Substitutions in an antibody Fv directed at a type III effector

The starting design is an antibody Fv modelled against a type III effector from Gammaproteobacteria, whose sequence here may represent a single domain. Both chains gather around one target loop, with the heavy chain extending over the preceding strand and the light chain towards neighbouring helices. All structures and binding outcomes are computational estimates, and none has been measured.

Target: METLLAKLKSHPQTVSFTEVITIIEQNYTYQPTAFTNGLGNDTLFNEAGTNEGSCRIFAFAKLNQLSEAETLACFGDYYRNDVLQHPDATDHQNIRHFMKYGWQGIQFDSPPLEERACA

Starting design: VH: QVQLVQSGAEVKKPGASVKVSCKASGYTFTRYLIHWVRQAPGQGLEWMGRILPSLNQTKYAPRLQDRVTMTRDTSTSTVYMELSSLRSEDTAVYYCARLDAVSKKYPGGKTYWGQGTTVTVSS VL: DVVMTQSPLSLPVTLGQPASISCKSSQSIDNGLDPPLLNWFQQRPGQSPRRLIYKVSNRDSGVPDRFSGSGSGTDFTLKISRVEAEDVGVYYCMQNNQNPLTFGQGTRLEIK

Predicted complex (target, then binder):
Amino acid sequence: METLLAKLKSHPQTVSFTEVITIIEQNYTYQPTAFTNGLGNDTLFNEAGTNEGSCRIFAFAKLNQLSEAETLACFGDYYRNDVLQHPDATDHQNIRHFMKYGWQGIQFDSPPLEERACA
Amino acid sequence: QVQLVQSGAEVKKPGASVKVSCKASGYTFTRYLIHWVRQAPGQGLEWMGRILPSLNQTKYAPRLQDRVTMTRDTSTSTVYMELSSLRSEDTAVYYCARLDAVSKKYPGGKTYWGQGTTVTVSS
Amino acid sequence: DVVMTQSPLSLPVTLGQPASISCKSSQSIDNGLDPPLLNWFQQRPGQSPRRLIYKVSNRDSGVPDRFSGSGSGTDFTLKISRVEAEDVGVYYCMQNNQNPLTFGQGTRLEIK
């Protein structure tokens, strides 16, 4: 976990989505949780059990006080390639909404991640 | 027990509108999507749209979006589907459903279907 | 729209024998971030549909273990290891990855 957090600060462009998900699964237990992303009429509702990669990443980033830029880096090539290279596309709506609204748009119904009780 | 109870069968003429109700009970009404799915006689299932009661947010199937309206009344835990400008091909059984992404093994999730409402459009 | 194409559309099976139903999507429903929201439903004669499988391979509560799902990308399969009389009905795949949600045409399973 510490290596990932340092990598996000020094070489965020090298972070892969799979790497982040692996670290989250190793350090946290996850439960399906509904969350909203965005503000007003543009709020994106994510029902529990959907968009679970985004749910894990936003929860992980919130718990570790990551910046918006560090949080976006956790999506790896889904952010750098799929979203940034295709600004008019409609895929990855959670990434695109977070780019627009940042942290003020993220609300969880309950905590989706709990630290594992190891050691 | 989660239940979705729909209004009764309807017979309509072409050009009219129909409004089907779906009363929910046994769960927190405002926190779950309600979907509408229809099935014409001898045909497969067609998704019409869904509503999130807490935010009054709707999504409609593109080929129906000009004719369908979904609303809710939180005080009675009821959703409504209204289909206008009816045609004979709108003759179908209309279902409301919870189509949750996860099973009851996880908090908040399972599928539940209303009993269906037969709508017949004939001249 | 994502078109879901099932085959076969009619599936006569001898009691006790296996059955297999294919569902193909017109585009990948695997976005790489999450498992596909690919579901299988059973509709017995005169009844509302019920879900058998969610997220490709997870059996819903109360579904017998003779039902299994598999697949990825555009190719998905429902298998029944030994068909029983109560399995008669129409089976639908459905994707919930993107709007509009879309169902396959249905596969009618009948006992020979």

Numbering is sequential along each chain, and residues without a chain label belong to the target. Heavy-chain Leu33 and Leu52 rest against Phe45, the former also touching Glu47. Heavy-chain Arg31 forms a salt bridge with Asp109, heavy-chain Gln57 hydrogen-bonds to the Thr43 backbone, heavy-chain Ala101 meets Gly49, and heavy-chain Asp100 lies near the similarly charged Glu47.

In CDR-L1, light-chain Gly32 hydrogen-bonds through its backbone to Tyr78, while light-chain Leu33 lies against Phe17, Tyr78 and His92. Light-chain Asp34 and Leu37 engage the stretch from Thr50 to Gly53. From CDR-L2, light-chain Lys55 pairs with Glu52 and bonds to the Gly49 backbone. This design is the initial baseline.

1. Following heavy-chain T111D, the target is predicted to be bound better than by the baseline. Neither threonine nor aspartate at this CDR-H3 position makes a lasting target contact. Heavy-chain Val102 now touches Gly49, which may reflect an adjustment of the loop, but the contacts offer no direct explanation. The substitution is carried forward.

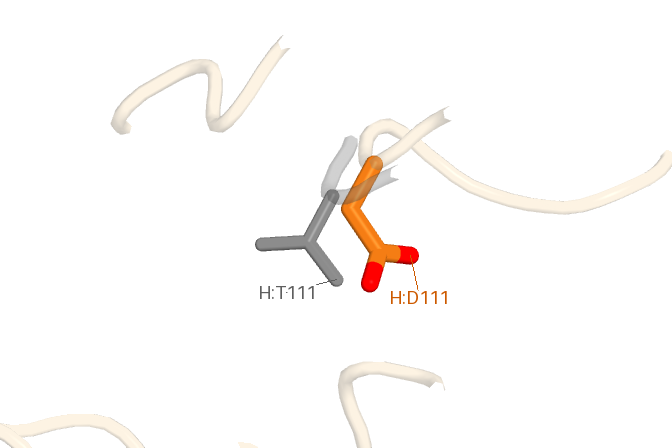
Heavy-chain T111D, with the old side chain gray and the new one orange; target residues, blue in close-ups, are too distant to appear. The close-ups each come from a single predicted structure, whose polar contacts are dashed; the text follows the consensus of the predictions, so the two can differ.

2. The light-chain L33N variant is expected to bind the target worse. Asparagine still meets Phe17 and Tyr78 but loses His92, and a new hydrogen bond from light-chain Asn31 to Asn51 apparently does not compensate. The aromatic patch probably suits a hydrophobic partner better than a small amide. Leucine stays.

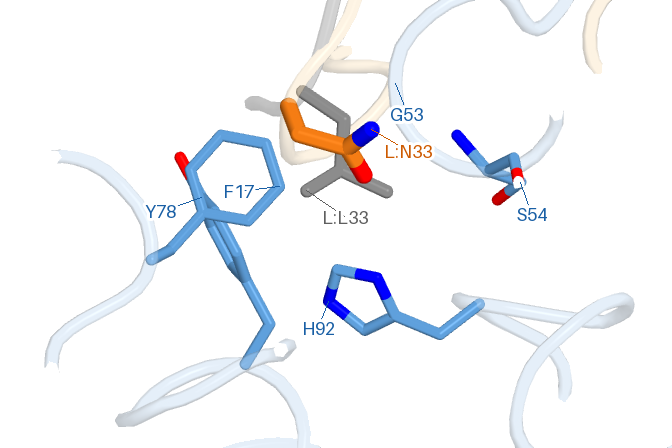
Light-chain L33N beside target Phe17, Tyr78 and His92.

3. As a result of heavy-chain L52V, predicted affinity holds about level. Valine preserves the CDR-H2 contact with Phe45, and heavy-chain Leu55 joins it against the ring. A shorter aliphatic side chain thus seems sufficient, but the baseline is unchanged.

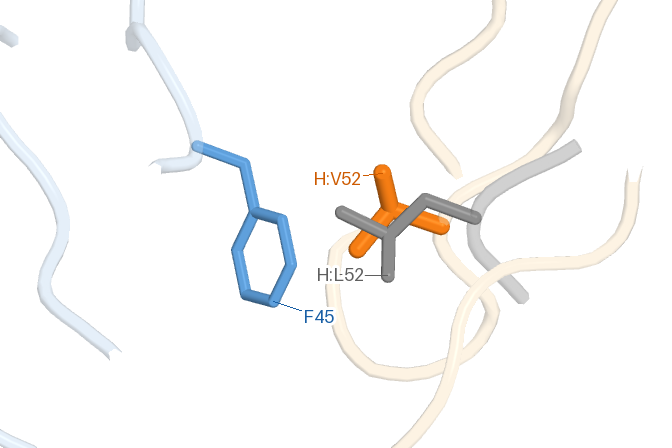
Heavy-chain L52V beside target Phe45.

4. With light-chain D34L, the target is predicted to be bound far worse than by the baseline. Aspartate lies against Asn51 and hydrogen-bonds to the backbone of Glu52 and Gly53, where a helix begins. Leucine has no side-chain acceptor for those bonds, a plausible cause, although the variant yields no reliable pose to inspect. It is discarded.

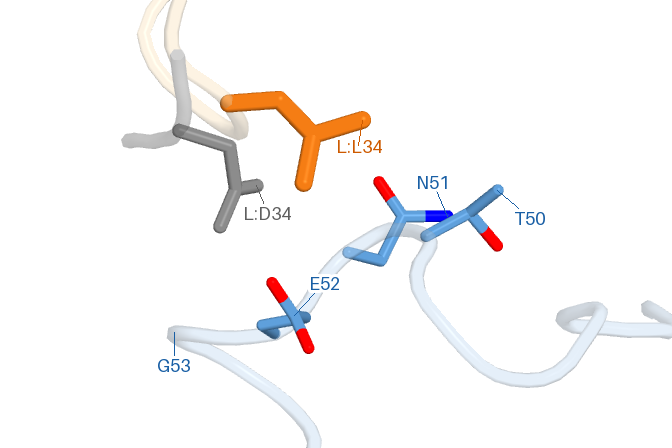
Light-chain D34L, overlaid on the earlier design's pose, near target Asn51, Glu52 and Gly53.

5. The design combining heavy-chain D100W and light-chain G32Y is expected to bind worse. Tryptophan removes the like charge beside Glu47, contacts Glu47, Gly49 and Thr50, and bonds to the Ala48 backbone. Tyrosine keeps the backbone bond to Tyr78 and spreads over a surface including Phe17, Phe75, His92 and Ile95. However, the pose moves, and heavy-chain Ala101 loses both Gly49 and its backbone hydrogen bond to Glu47. The added bulk may disturb the fit, though neither substitution can be blamed separately. Neither is kept.

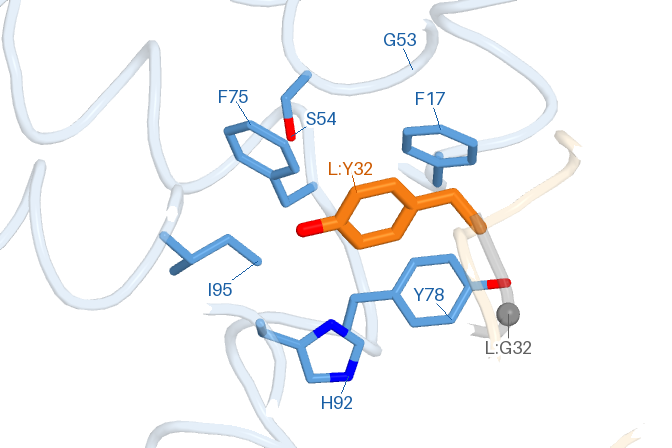
Light-chain G32Y among target Phe17, Phe75, Tyr78, His92 and Ile95.

6. As a result of heavy-chain V102I and light-chain G32L, computed affinity decreases. Isoleucine touches Pro32 where valine touches Gly49. Leucine reaches Tyr78 and His92, but glycine's backbone bond to Tyr78 disappears, as does the bond from light-chain Asp34 to Gly53. A side chain here may unsettle CDR-L1, although the paired change leaves the cause open. The baseline stands.

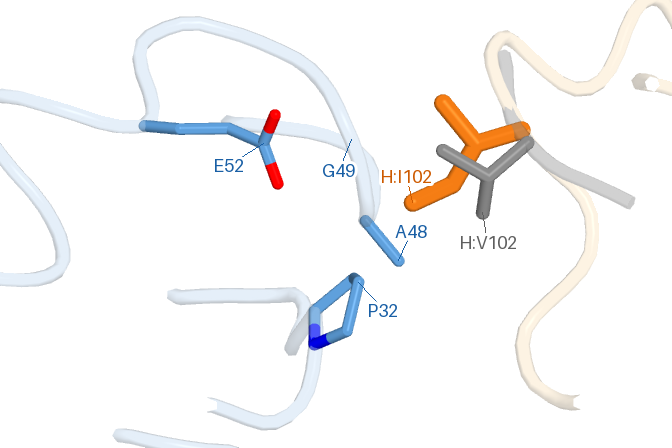
Heavy-chain V102I near target Pro32, Ala48 and Gly49.

7. Following light-chain D34N, the target is predicted to be bound far worse than by the baseline. Asparagine retains aspartate's contacts and adds hydrogen bonds to Asn51 and the Ser54 backbone, while CDR-H3 loses contacts with Glu47 and Gly49. Since both neutral replacements fare badly, the likely requirement is negative charge, which suits the partial positive charge at a helix's amino terminus. Aspartate is retained.

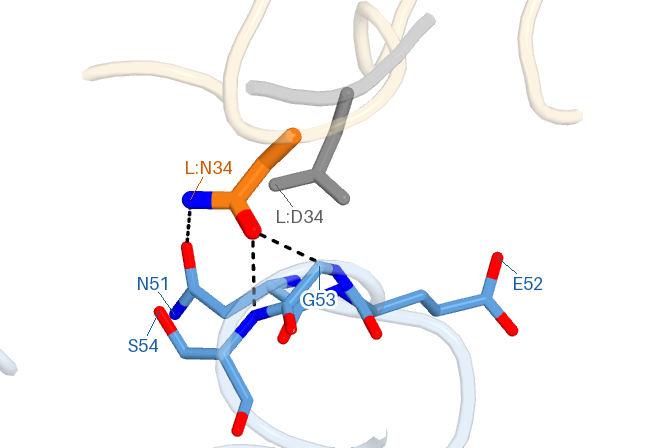
Light-chain D34N beside target Asn51, Glu52, Gly53 and Ser54.

8. The variant with heavy-chain L33E and light-chain G32K is expected to bind far worse. It cannot be placed on the target with confidence, so its contacts are unknown. Glutamate would replace leucine's hydrophobic contact with Phe45 and bring a like charge towards Glu47, while lysine might crowd the site beside Tyr78. Either could be responsible, and both are dropped.

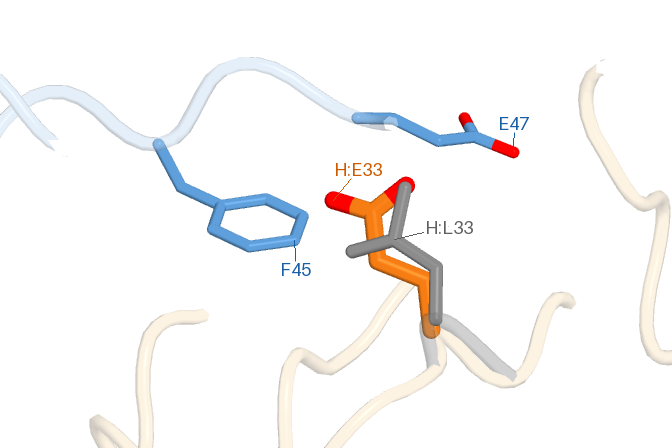
Heavy-chain L33E, overlaid on the earlier design's pose, beside target Phe45 and Glu47.

9. With heavy-chain L33R and light-chain G32W, modelled affinity falls sharply. Again no dependable pose emerges. Arginine could in principle complement Glu47, yet designs with either charge in place of this CDR-H1 leucine fare badly, consistent with a need for nonpolar contact at Phe45. Both also replace the light-chain glycine, so that inference remains tentative. The baseline is unchanged.

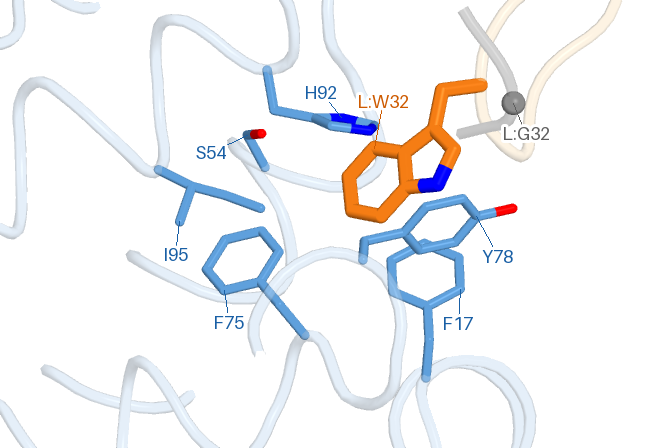
Light-chain G32W, overlaid on the earlier design's pose, among target Phe17, Phe75, Tyr78 and His92.

10. Following heavy-chain L52W, the target is predicted to be bound much more weakly than by the baseline. Tryptophan extends beyond Phe45 to Ala34, Thr36 and Asp109, but the Fv is displaced. Heavy-chain Gln57 and Ala101 lose their bonds to Thr43 and Glu47 respectively, although light-chain Asn96 gains one to Glu47. A site that accepts leucine or valine seems too confined for an indole, and leucine stays.

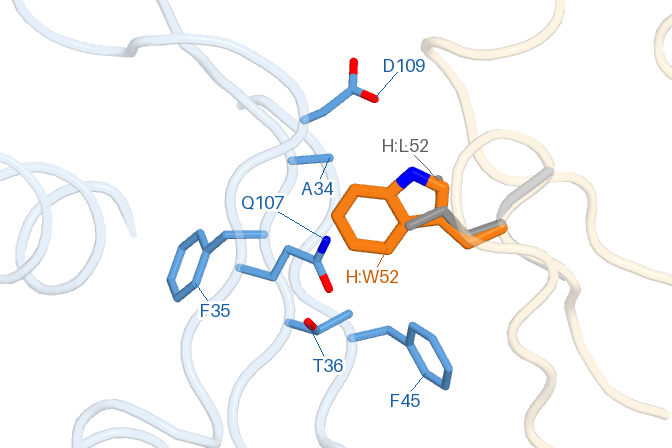
Heavy-chain L52W, with the old binder overlaid on the new pose, near target Ala34, Thr36, Phe45 and Asp109.

11. The design carrying heavy-chain R31K and D100T is expected to bind far better. Lysine gives up the salt bridge and only grazes Phe45 and Asp109. Threonine rests against Glu47 and hydrogen-bonds to it, replacing a close approach of like charges. Other CDR-H3 contacts change too: heavy-chain Ala101 releases Glu47 and Gly49, heavy-chain Val102 exchanges Gly49 for Ala48, and heavy-chain Tyr106 gains Gln31 and a bond to the Tyr30 backbone. Relief of repulsion is a plausible explanation, but neither substitution is tested alone. Both enter the baseline.

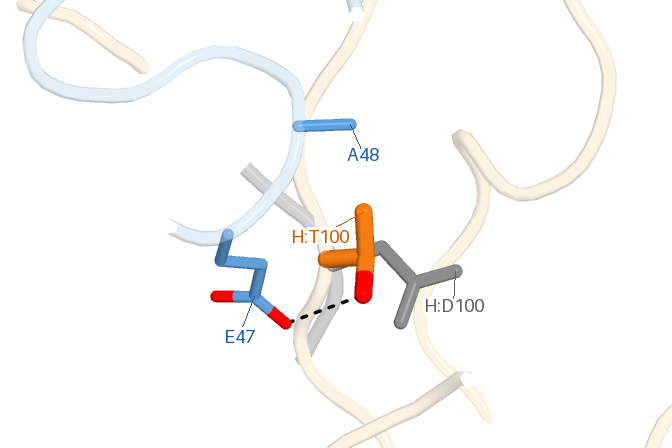
Heavy-chain D100T beside target Glu47 and Ala48.

12. As a result of heavy-chain T100P, predicted affinity decreases greatly. Proline scarcely reaches Glu47, and heavy-chain Tyr106 loses Tyr30 and Gln31. Mere absence of negative charge therefore seems insufficient: proline lacks threonine's hydroxyl donor and may also distort the loop. Threonine is kept.

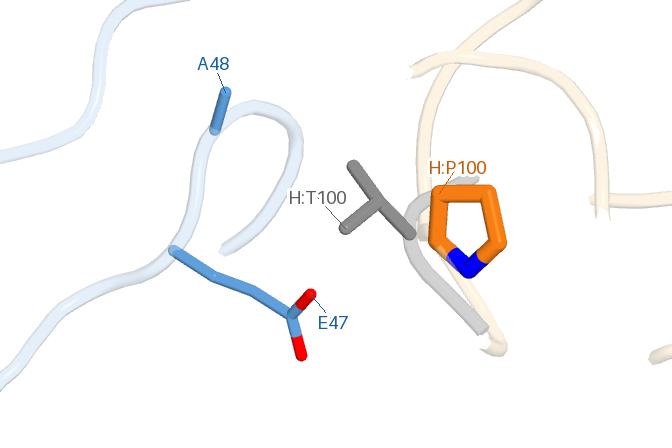
Heavy-chain T100P beside target Glu47 and Ala48.

13. After light-chain L37S, the target is predicted to be bound far worse than by the baseline. Leucine covers Thr50, whereas serine makes no persistent contact, and light-chain Lys55 no longer rests against Gly49. Serine is probably too short and polar to fill this space beside the target loop. Leucine remains.

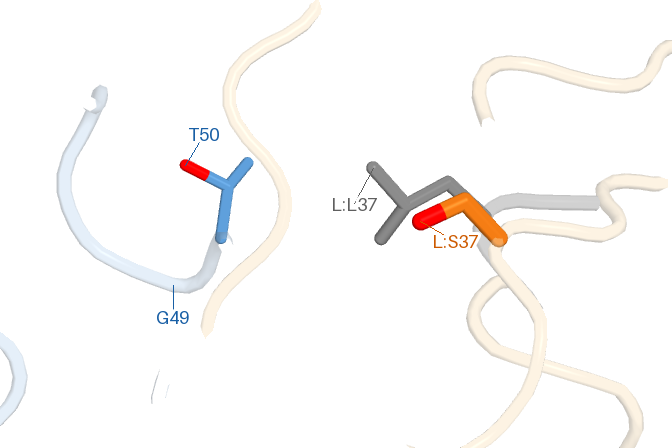
Light-chain L37S near target Gly49 and Thr50.

14. The variant with heavy-chain Y106M and light-chain L33Y is expected to bind about as well as the baseline. Methionine loses Tyr30 and Gln31 and only brushes Pro32. The new tyrosine keeps Phe17 and Tyr78 and trades His92 for Gly53, its ring plausibly suiting this aromatic surface. Both substitutions may be neutral, or their effects may cancel. Neither is adopted.

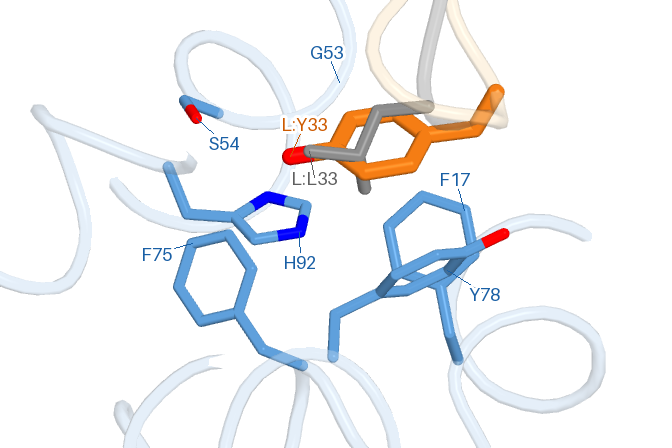
Light-chain L33Y among target Phe17, Gly53, Tyr78 and His92.

15. As a result of heavy-chain V102T, computed affinity drops steeply. Threonine touches Pro32 and Ala48 just as valine does, but heavy-chain Thr100 loses its bond to Glu47, and heavy-chain Tyr106 loses Tyr30 and Gln31. Because the two side chains are similar in shape, a hydroxyl in this nonpolar contact may be what disturbs CDR-H3. Valine is retained.

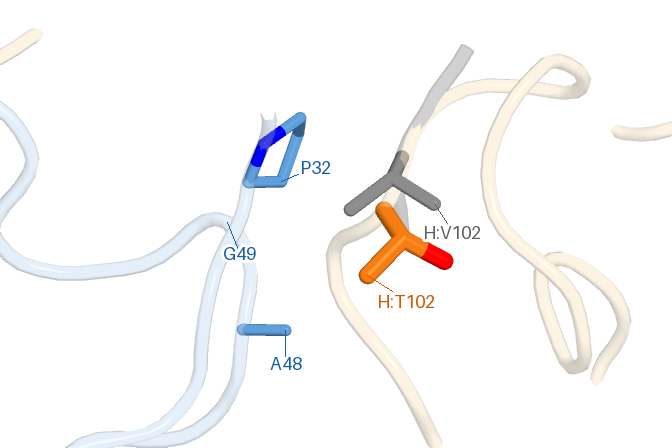
Heavy-chain V102T beside target Pro32, Ala48 and Gly49.

The best overall is design 11, which carries heavy-chain R31K, D100T and T111D with an unaltered light chain. Its interface is modelled confidently, and it is predicted to bind far better than the starting design.

Final design: VH: QVQLVQSGAEVKKPGASVKVSCKASGYTFTKYLIHWVRQAPGQGLEWMGRILPSLNQTKYAPRLQDRVTMTRDTSTSTVYMELSSLRSEDTAVYYCARLTAVSKKYPGGKDYWGQGTTVTVSS VL: DVVMTQSPLSLPVTLGQPASISCKSSQSIDNGLDPPLLNWFQQRPGQSPRRLIYKVSNRDSGVPDRFSGSGSGTDFTLKISRVEAEDVGVYYCMQNNQNPLTFGQGTRLEIK

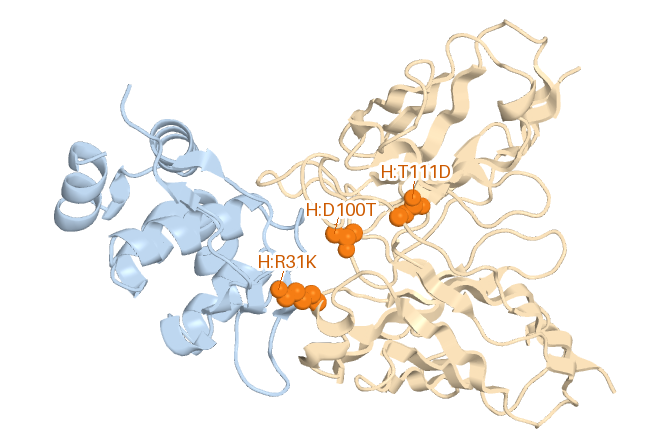
The final complex, with the target pale blue, the binder pale orange and the side chains that differ from the start as orange spheres.

The predictions favor a binder that holds the target from Phe45 to Gly53 with both chains. In the light chain, the clearest preferences are a negatively charged Asp34 at the helix start, a hydrophobic Leu37 over Thr50, and leucine, or possibly tyrosine, at position 33 against Phe17 and Tyr78. In the heavy chain, they favor a small, neutral hydrogen-bond donor at position 100 facing Glu47, nonpolar valine at 102 against Pro32 and Ala48, and leucine or valine at 52 on Phe45. Heavy-chain Asp111 helps without steady contact. Heavy-chain Leu33 and light-chain Gly32 appear worth preserving, on evidence from paired substitutions only, while the polar contacts of heavy-chain Gln57 and light-chain Lys55 persist but are untested. The predictions disfavor neutralizing light-chain Asp34, placing proline at heavy-chain 100, putting small polar residues into hydrophobic contacts, and adding bulk that enlarges the contact surface but shifts the pose.